Mutating a nanobody against a DUF3135 domain-containing protein

The target was a DUF3135 domain-containing protein from Xanthomonadaceae: MSDRARLDAELENLERMLPDWRGTLRHEAQFRPQFDALAKEIIARADPADREYAQDRIARMLAMHLPADAP

The starting nanobody, numbered sequentially along its chain, was: QVQLVESGGGLVQAGGSLRLSCAASGYIPSIRVMGWYRQAPGKERELVAGITISYGTTYYADSVKGRFTISRDNAKNTVYLQMNSLKPEDTAVYYCAAIASLDGFTVYWGQGTQVTVSS

The two are predicted to dock like this:
């Protein structure tokens, strides 16, 4: 069984949560700590050979759902 | 850790073109994504375009597809946004952002550059 397949499923689950979290502007500051905690757990469970891939996937999904904060 | 400097904004007539640049400095190896976001007065900041650093995969907001192109200069740690067929609704402050992964994920923002499209 491929640990990459398990990792992809975890990443897909994380990405599915982002639209719901982003839909409540009032909770945006709370969304990032929760997202970061889940992302950290996914990376920690990943095989060392897949951690770069996982970090790239997570950075991309964050970029695509990031627009609400202004300086 | 990472600093971003935008340039290339200005005033242009509708139908015209501008090219924005964003130069990154600091701890470059940690950067995984760079992108452009924009904010018009009274509106939320929105994604315009992004590019992944490893594979150069690009993505765009629907409102700019076919008109804007993001690209990266491998040697200079700089991303560009070529904006063609500009419309008054493209008027906004354009911000460069970088997402770095080094002990967690950190978003860095530039100071912004004004783009004004007159009719």
């Amino acid at each position: 069984m491929s640990d990459r397949a398990r990792l992809d499923a975890e990443l897909e689950n994380l990405e599915r949560m982002l639209p719901d979290w982003r839909g409540t502007l009032r909770h945006e500051a709370q969304f990032r700590p929760q997202f970061d905690a889940l992302a950290k757990e996914i990376i920690a469970r990943a095989d060392p050979a897949d951690r770069e891939y996982a970090q790239d996937r997570i950075a991309r999904m964050l970029a695509m759902h990031l627009p609400a904060d202004a300086p | 850790q990472v600093q971003l400097v935008e340039s290339g904004g200005g005033l242009v007539q509708a139908g015209g073109s501008l090219r924005l640049s964003c130069a990154a400095s600091g701890y470059i190896p940690s950067i995984r994504v760079m992108g452009w976001y924009r904010q018009a007065p009274g509106k939320e900041r929105e994604l315009v375009a992004g590019i992944t650093i490893s594979y150069g995969t690009t993505y765009y907001a629907d409102s700019v597809k076919g008109r804007f192109t993001i690209s990266r200069d491998n040697a200079k740690n700089t991303v560009y946004l070529q904006m063609n067929s500009l419309k008054p609704e493209d008027t906004a402050v354009y911000y460069c952002a970088a997402i770095a992964s080094l002990d967690g994920f950190t978003v860095y923002w530039g100071q912004g550059t004004q783009v004004t499209v007159s009719s």

All structures and mutational effects came from comparing computed models of the complex, not from measurement.

The first variant carried R32Y. In CDR1 of the binder, Arg32 had formed salt bridges with target Glu52 and Asp56, hydrogen-bonded to Gln55 and rested against Ala59. The variant scored far below the starting design. It could not be placed reliably on the target, perhaps because a neutral ring suited this acidic patch poorly.

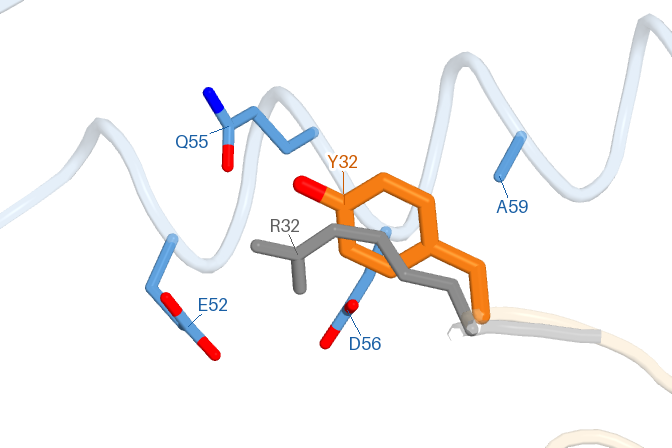
R32Y is overlaid on the earlier pose near Glu52, Gln55, Asp56 and Ala59, with the old side chain gray, the new one orange and target residues blue. Here and below, any dashes link polar atoms that lie close in one sampled model; the text goes by what most predictions agree on, which may be fewer bonds.

R32N replaced the same salt-bridging arginine with a short amide. This variant was predicted to bind more weakly than the starting design. Asn32 hydrogen-bonded to target Asp56 and still touched Ala59, but these contacts apparently could not replace a long, positively charged side chain.

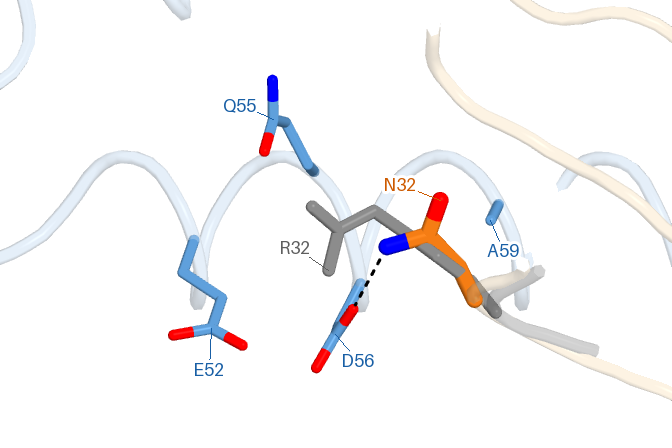
R32N is shown with target Glu52, Gln55, Asp56 and Ala59.

S101L altered a CDR3 serine that only grazed target Gln55. The variant ranked better and became the working design. Leu101 lay against Gln55, Ile58 and Ala59 on a target helix. The added nonpolar contact probably explained the gain, which came even though binder Arg32 lost both salt bridges in this model.

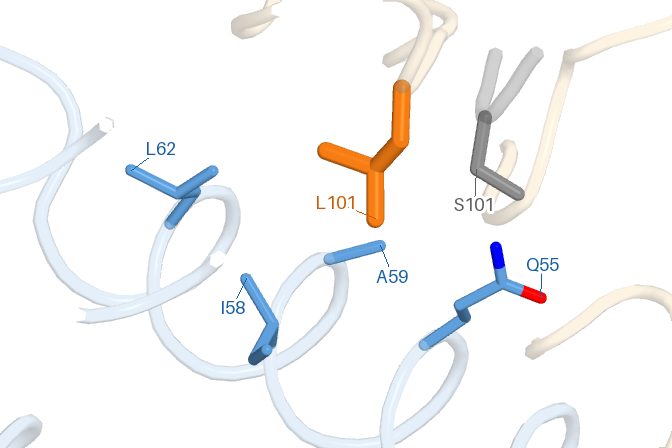
S101L is shown with target Gln55, Ile58, Ala59 and Leu62.

I28T and T52V were made together. Binder Ile28, in CDR1, had no lasting target contact, while Thr52, in CDR2, hydrogen-bonded to target Asp56. The pair was expected to enhance affinity, and both were carried forward. Val52 packed against Asp56 and Arg60, and binder Arg32 regained its bridge to Asp56 while losing Gln55. Thr28 stayed clear of the target, making Val52 the likelier contributor, although neither mutation was tested alone.

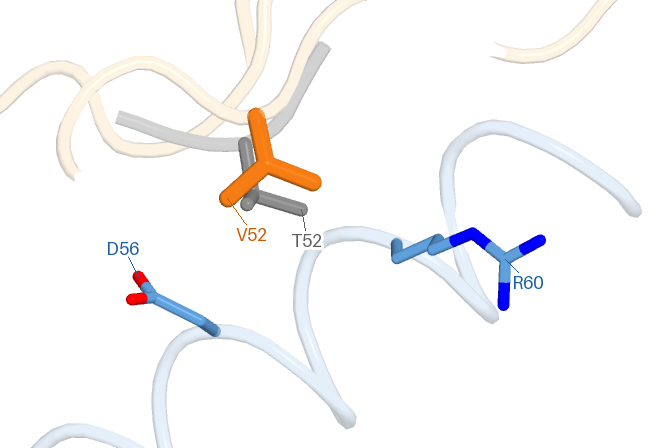
T52V is shown with target Asp56 and Arg60.

The next variant combined R32Y with Y59T. Binder Arg32 had paired with target Asp56, and Tyr59, in CDR2, had lain against Arg60 and Met64. Predicted binding was far worse than for the working design. No dependable pose emerged, as with R32Y alone, so the effect of Thr59 could not be separated.

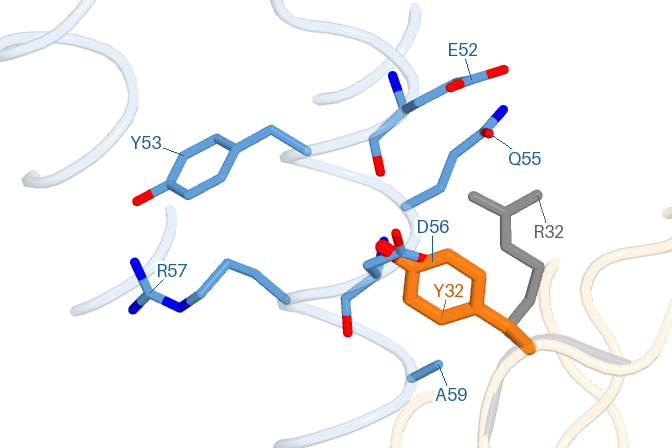
R32Y is overlaid on the earlier pose near target Glu52, Gln55, Asp56 and Ala59.

S30G removed a CDR1 side chain that made no steady contact with the target. The variant scored level with the working design and was not kept. Gly30 made no contact either, suggesting that this position contributed little.

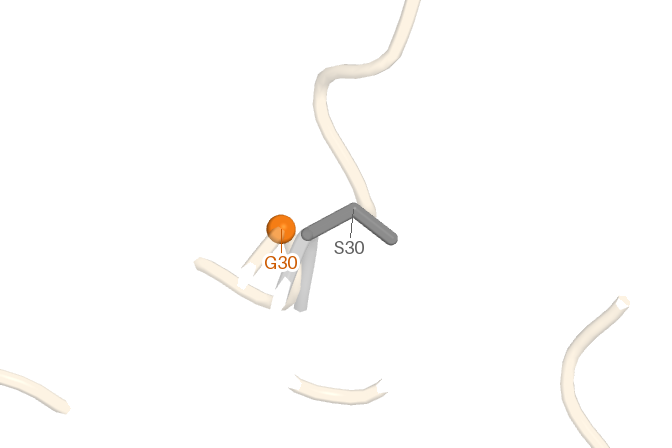
S30G is shown, with no target residue near enough to draw.

Y55R, T57S, I99V and A100R were then introduced together. Binder Tyr55 had touched target Asp56, and Ile99 had covered Ala59, Leu62 and Ala63; Thr57 and Ala100 had no lasting contacts. The variant was predicted to bind more tightly and became the working design, with all four mutations retained.

Arg55 only brushed target Tyr53, Val99 kept Ala59 and Ala63, and Ser57 and Arg100 remained out of contact. Elsewhere, binder Val33 reached Ala63, and framework Tyr37 gained hydrogen bonds to the backbone of Met64 and Leu66. The nanobody may have settled more snugly, but no single mutation could be credited.

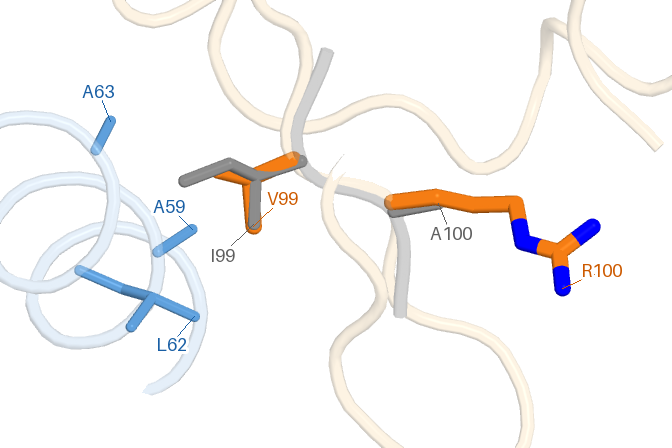
I99V and A100R are shown with target Ala59, Leu62 and Ala63.

S30G was tried again in this background, where binder Ser30 still lacked a steady contact. Predicted binding was essentially unchanged, and the serine stayed. Gly30 again touched nothing, and a new contact between binder Trp109 and target Ala70 brought no evident benefit.

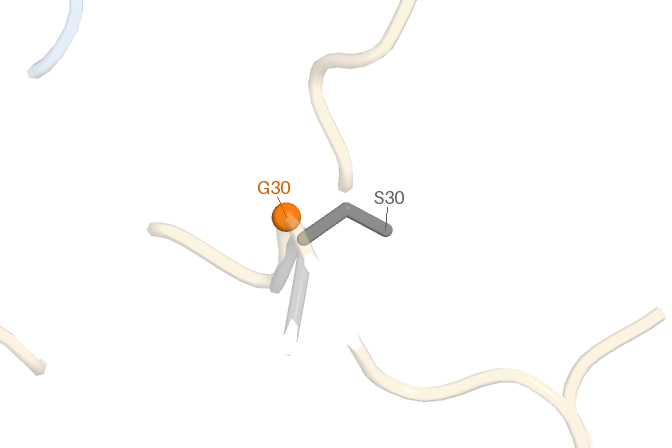
S30G is shown in the updated design, with no target residue close enough to draw.

F105V shortened a CDR3 residue whose ring sat among target Ile43, Ile58, Ala59 and Leu62 and whose backbone hydrogen-bonded to the target's Arg32. The variant ranked far worse than the working design. Val105 kept that bond, added another to Asp36 and touched Phe35 and Leu62, but no longer reached Ile43, Ile58 or Ala59. Binder Tyr37 also lost its two newer hydrogen bonds. Valine was probably too small to fill this hydrophobic pocket between helices.

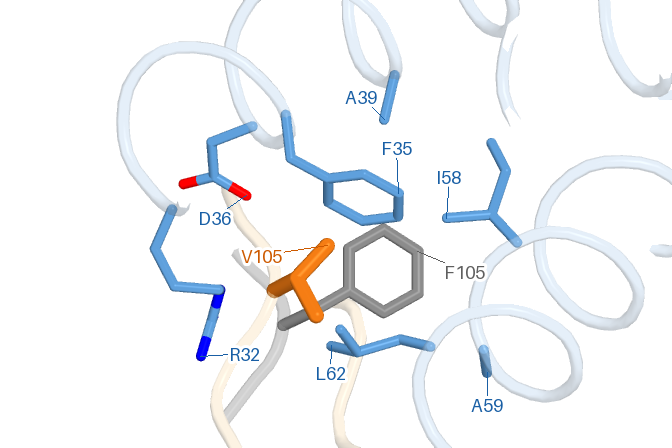
F105V is shown with target Arg32, Phe35, Asp36, Ile58, Ala59 and Leu62.

Y59S removed the binder ring that lay against target Arg60 and Met64. The mutation was expected to reduce affinity sharply and was discarded. Ser59 scarcely reached either residue, and binder Tyr37 again lost its bonds to Met64 and Leu66. A broad aromatic face likely suited these two long side chains, which serine could not cover.

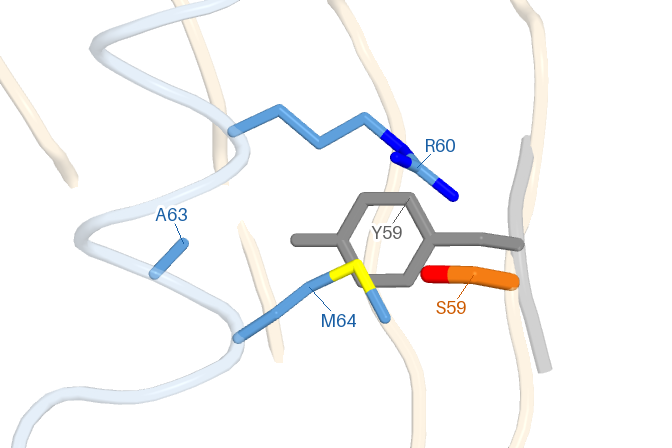
Y59S is shown with target Arg60, Ala63 and Met64.

R32Y was next paired with F105D. In the working design, binder Arg32 bridged target Glu52 and Asp56, while Phe105 occupied the hydrophobic pocket. The variant scored far below that design and had no reliable pose. Burying a carboxylate among nonpolar residues is generally costly, but R32Y alone had already produced a similar result.

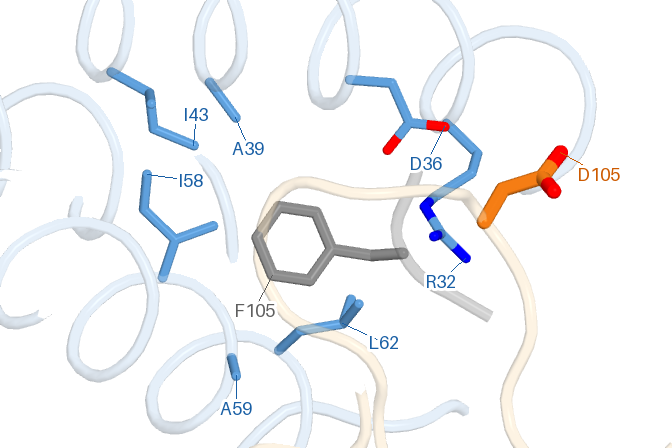
F105D is overlaid on the earlier pose near target Ile43, Ile58, Ala59 and Leu62.

Another variant carried R32K, V33R, Y59N and L101S. Besides the salt bridges of binder Arg32, these affected the contacts of Val33 with target Ala59, Arg60 and Ala63, of Tyr59 with Arg60 and Met64, and of Leu101 with Gln55. It was predicted to bind far more weakly than the working design, and its placement was uncertain. Lysine preserved the charge, but three packing residues had become polar or charged, so the result said little about lysine itself.

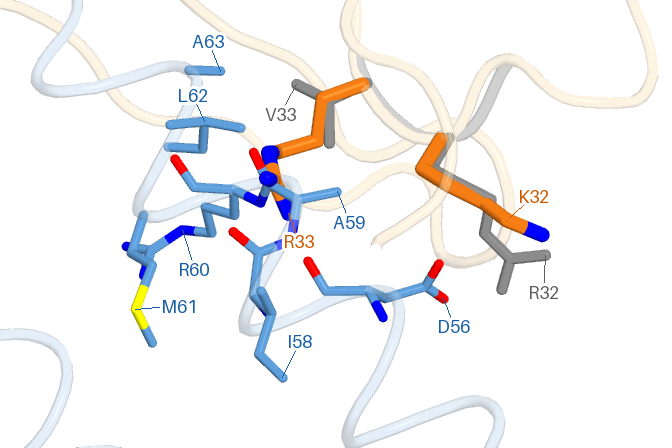
V33R and R32K are overlaid on the earlier pose near target Asp56, Ala59, Arg60 and Ala63.

V52E and Y59F changed two CDR2 residues, the valine against target Asp56 and Arg60 and the tyrosine against Arg60 and Met64. The pair ranked worse than the working design. Phe59 retained both partners, while Glu52 of the binder formed a salt bridge with Arg60 but sat close to the like-charged Asp56. Repulsion was a plausible cause, although the missing tyrosine hydroxyl could also have mattered.

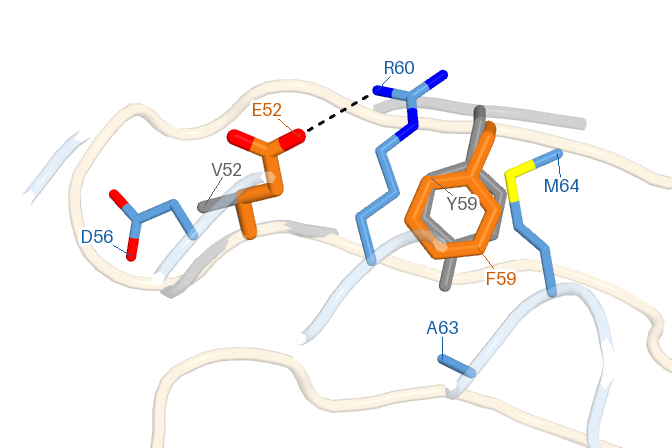
Y59F and V52E are shown with target Asp56, Arg60, Ala63 and Met64.

R32I and F105Y replaced the binder's partner for target Glu52 and Asp56 and added a hydroxyl to the ring beside Ile43, Ile58 and Leu62. The variant scored far below the working design. No trustworthy pose was found, and either the lost charge or a polar group in the pocket could have been responsible.

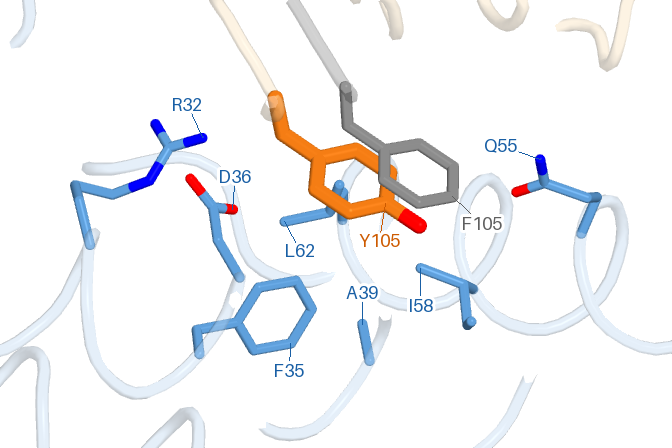
F105Y is shown with target Arg32, Phe35, Asp36, Gln55, Ile58 and Leu62.

Y59S, L101P, F105S and T106V came next. Binder Tyr59 had covered target Arg60 and Met64, Leu101 had touched Gln55, Phe105 had filled the pocket, and Thr106 had grazed the target's Arg32. Together the mutations were expected to reduce affinity greatly. The model could not settle on a pose, plausibly because two aromatic anchors were gone and proline constrained CDR3.

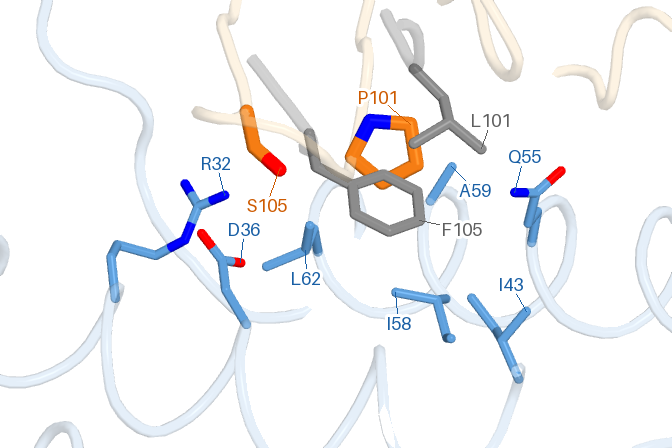
F105S and L101P are shown with target Ile43, Gln55, Ile58, Ala59 and Leu62.

V52Y enlarged the binder residue lying against target Asp56 and Arg60. This variant was predicted to bind worse than the working design. Tyr52 kept both contacts and hydrogen-bonded to Arg60, and binder Arg55 gained a salt bridge with Asp56. However, binder Val33 lost Arg60 and Ala63, and Tyr37 lost its bond to the Ala63 backbone. The bulky ring may have displaced its neighbors.

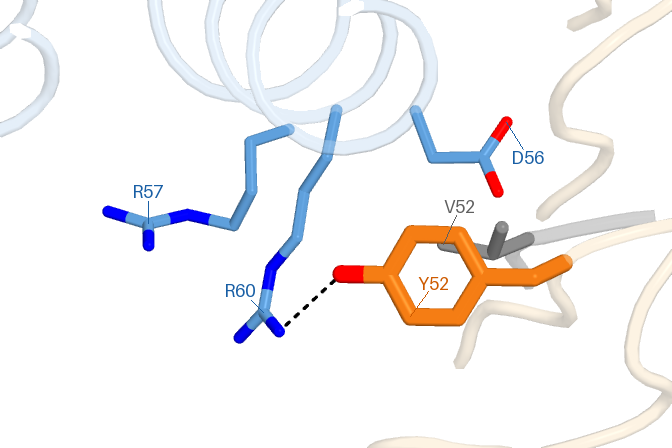
V52Y is shown with target Asp56, Arg57 and Arg60.

R32E, S54P, Y59L and F105S were also combined. Binder Arg32 had bridged the acidic pair, Ser54 had hydrogen-bonded to target Asp56, Tyr59 had lain on Arg60 and Met64, and Phe105 had sat in the pocket. The variant ranked far worse than the working design and lacked a credible pose. Charge reversal beside two acids, a lost hydrogen bond and the removal of both rings could all have contributed.

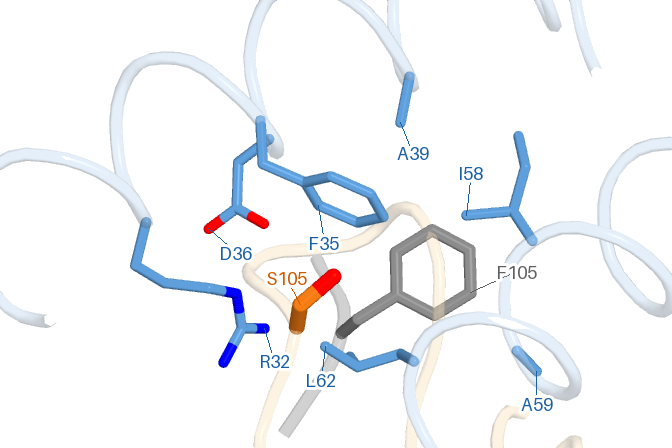
F105S is overlaid on the earlier pose near target Arg32, Ile58, Ala59 and Leu62.

The best design overall carried I28T, T52V, Y55R, T57S, I99V, A100R and S101L. It was predicted to bind far better than the starting nanobody, with moderate confidence in the modelled interface. Its sequence was: QVQLVESGGGLVQAGGSLRLSCAASGYTPSIRVMGWYRQAPGKERELVAGIVISRGSTYYADSVKGRFTISRDNAKNTVYLQMNSLKPEDTAVYYCAAVRLLDGFTVYWGQGTQVTVSS

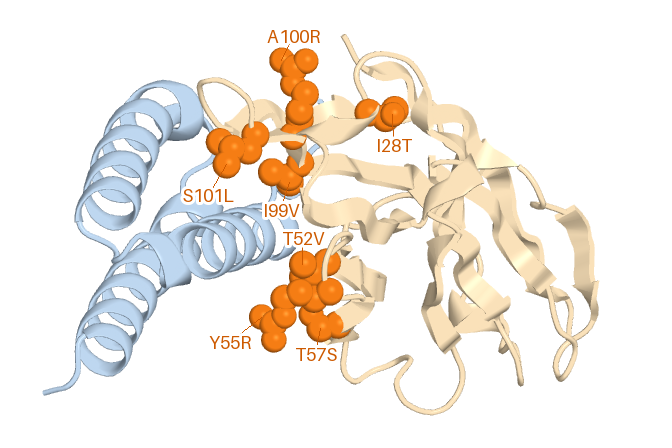
The final complex shows the target in pale blue, the binder in pale orange and the mutated side chains as orange spheres.

The predictions favored three main anchors on the binder: Arg32 facing target Glu52 and Asp56, an aromatic ring at position 59 across Arg60 and Met64, and Phe105 in the pocket of Ile43, Ile58, Ala59 and Leu62. Around them, leucine was preferred to serine at position 101, beside Gln55, and a compact, uncharged residue suited position 52. Binder Val33 and Val99 covered target Ala59 and Ala63, while Ser54 bonded to Asp56. Framework Tyr37, Arg45 and Trp109, never mutated, held the target's C-terminal loop.

The predictions disfavored tyrosine or asparagine at binder position 32, small side chains at 59 or 105, bulk at 52 and probably negative charge near target Asp56. New salt bridges and hydrogen bonds did not make up for disturbed packing along the helix running from target Gln55 to Met64.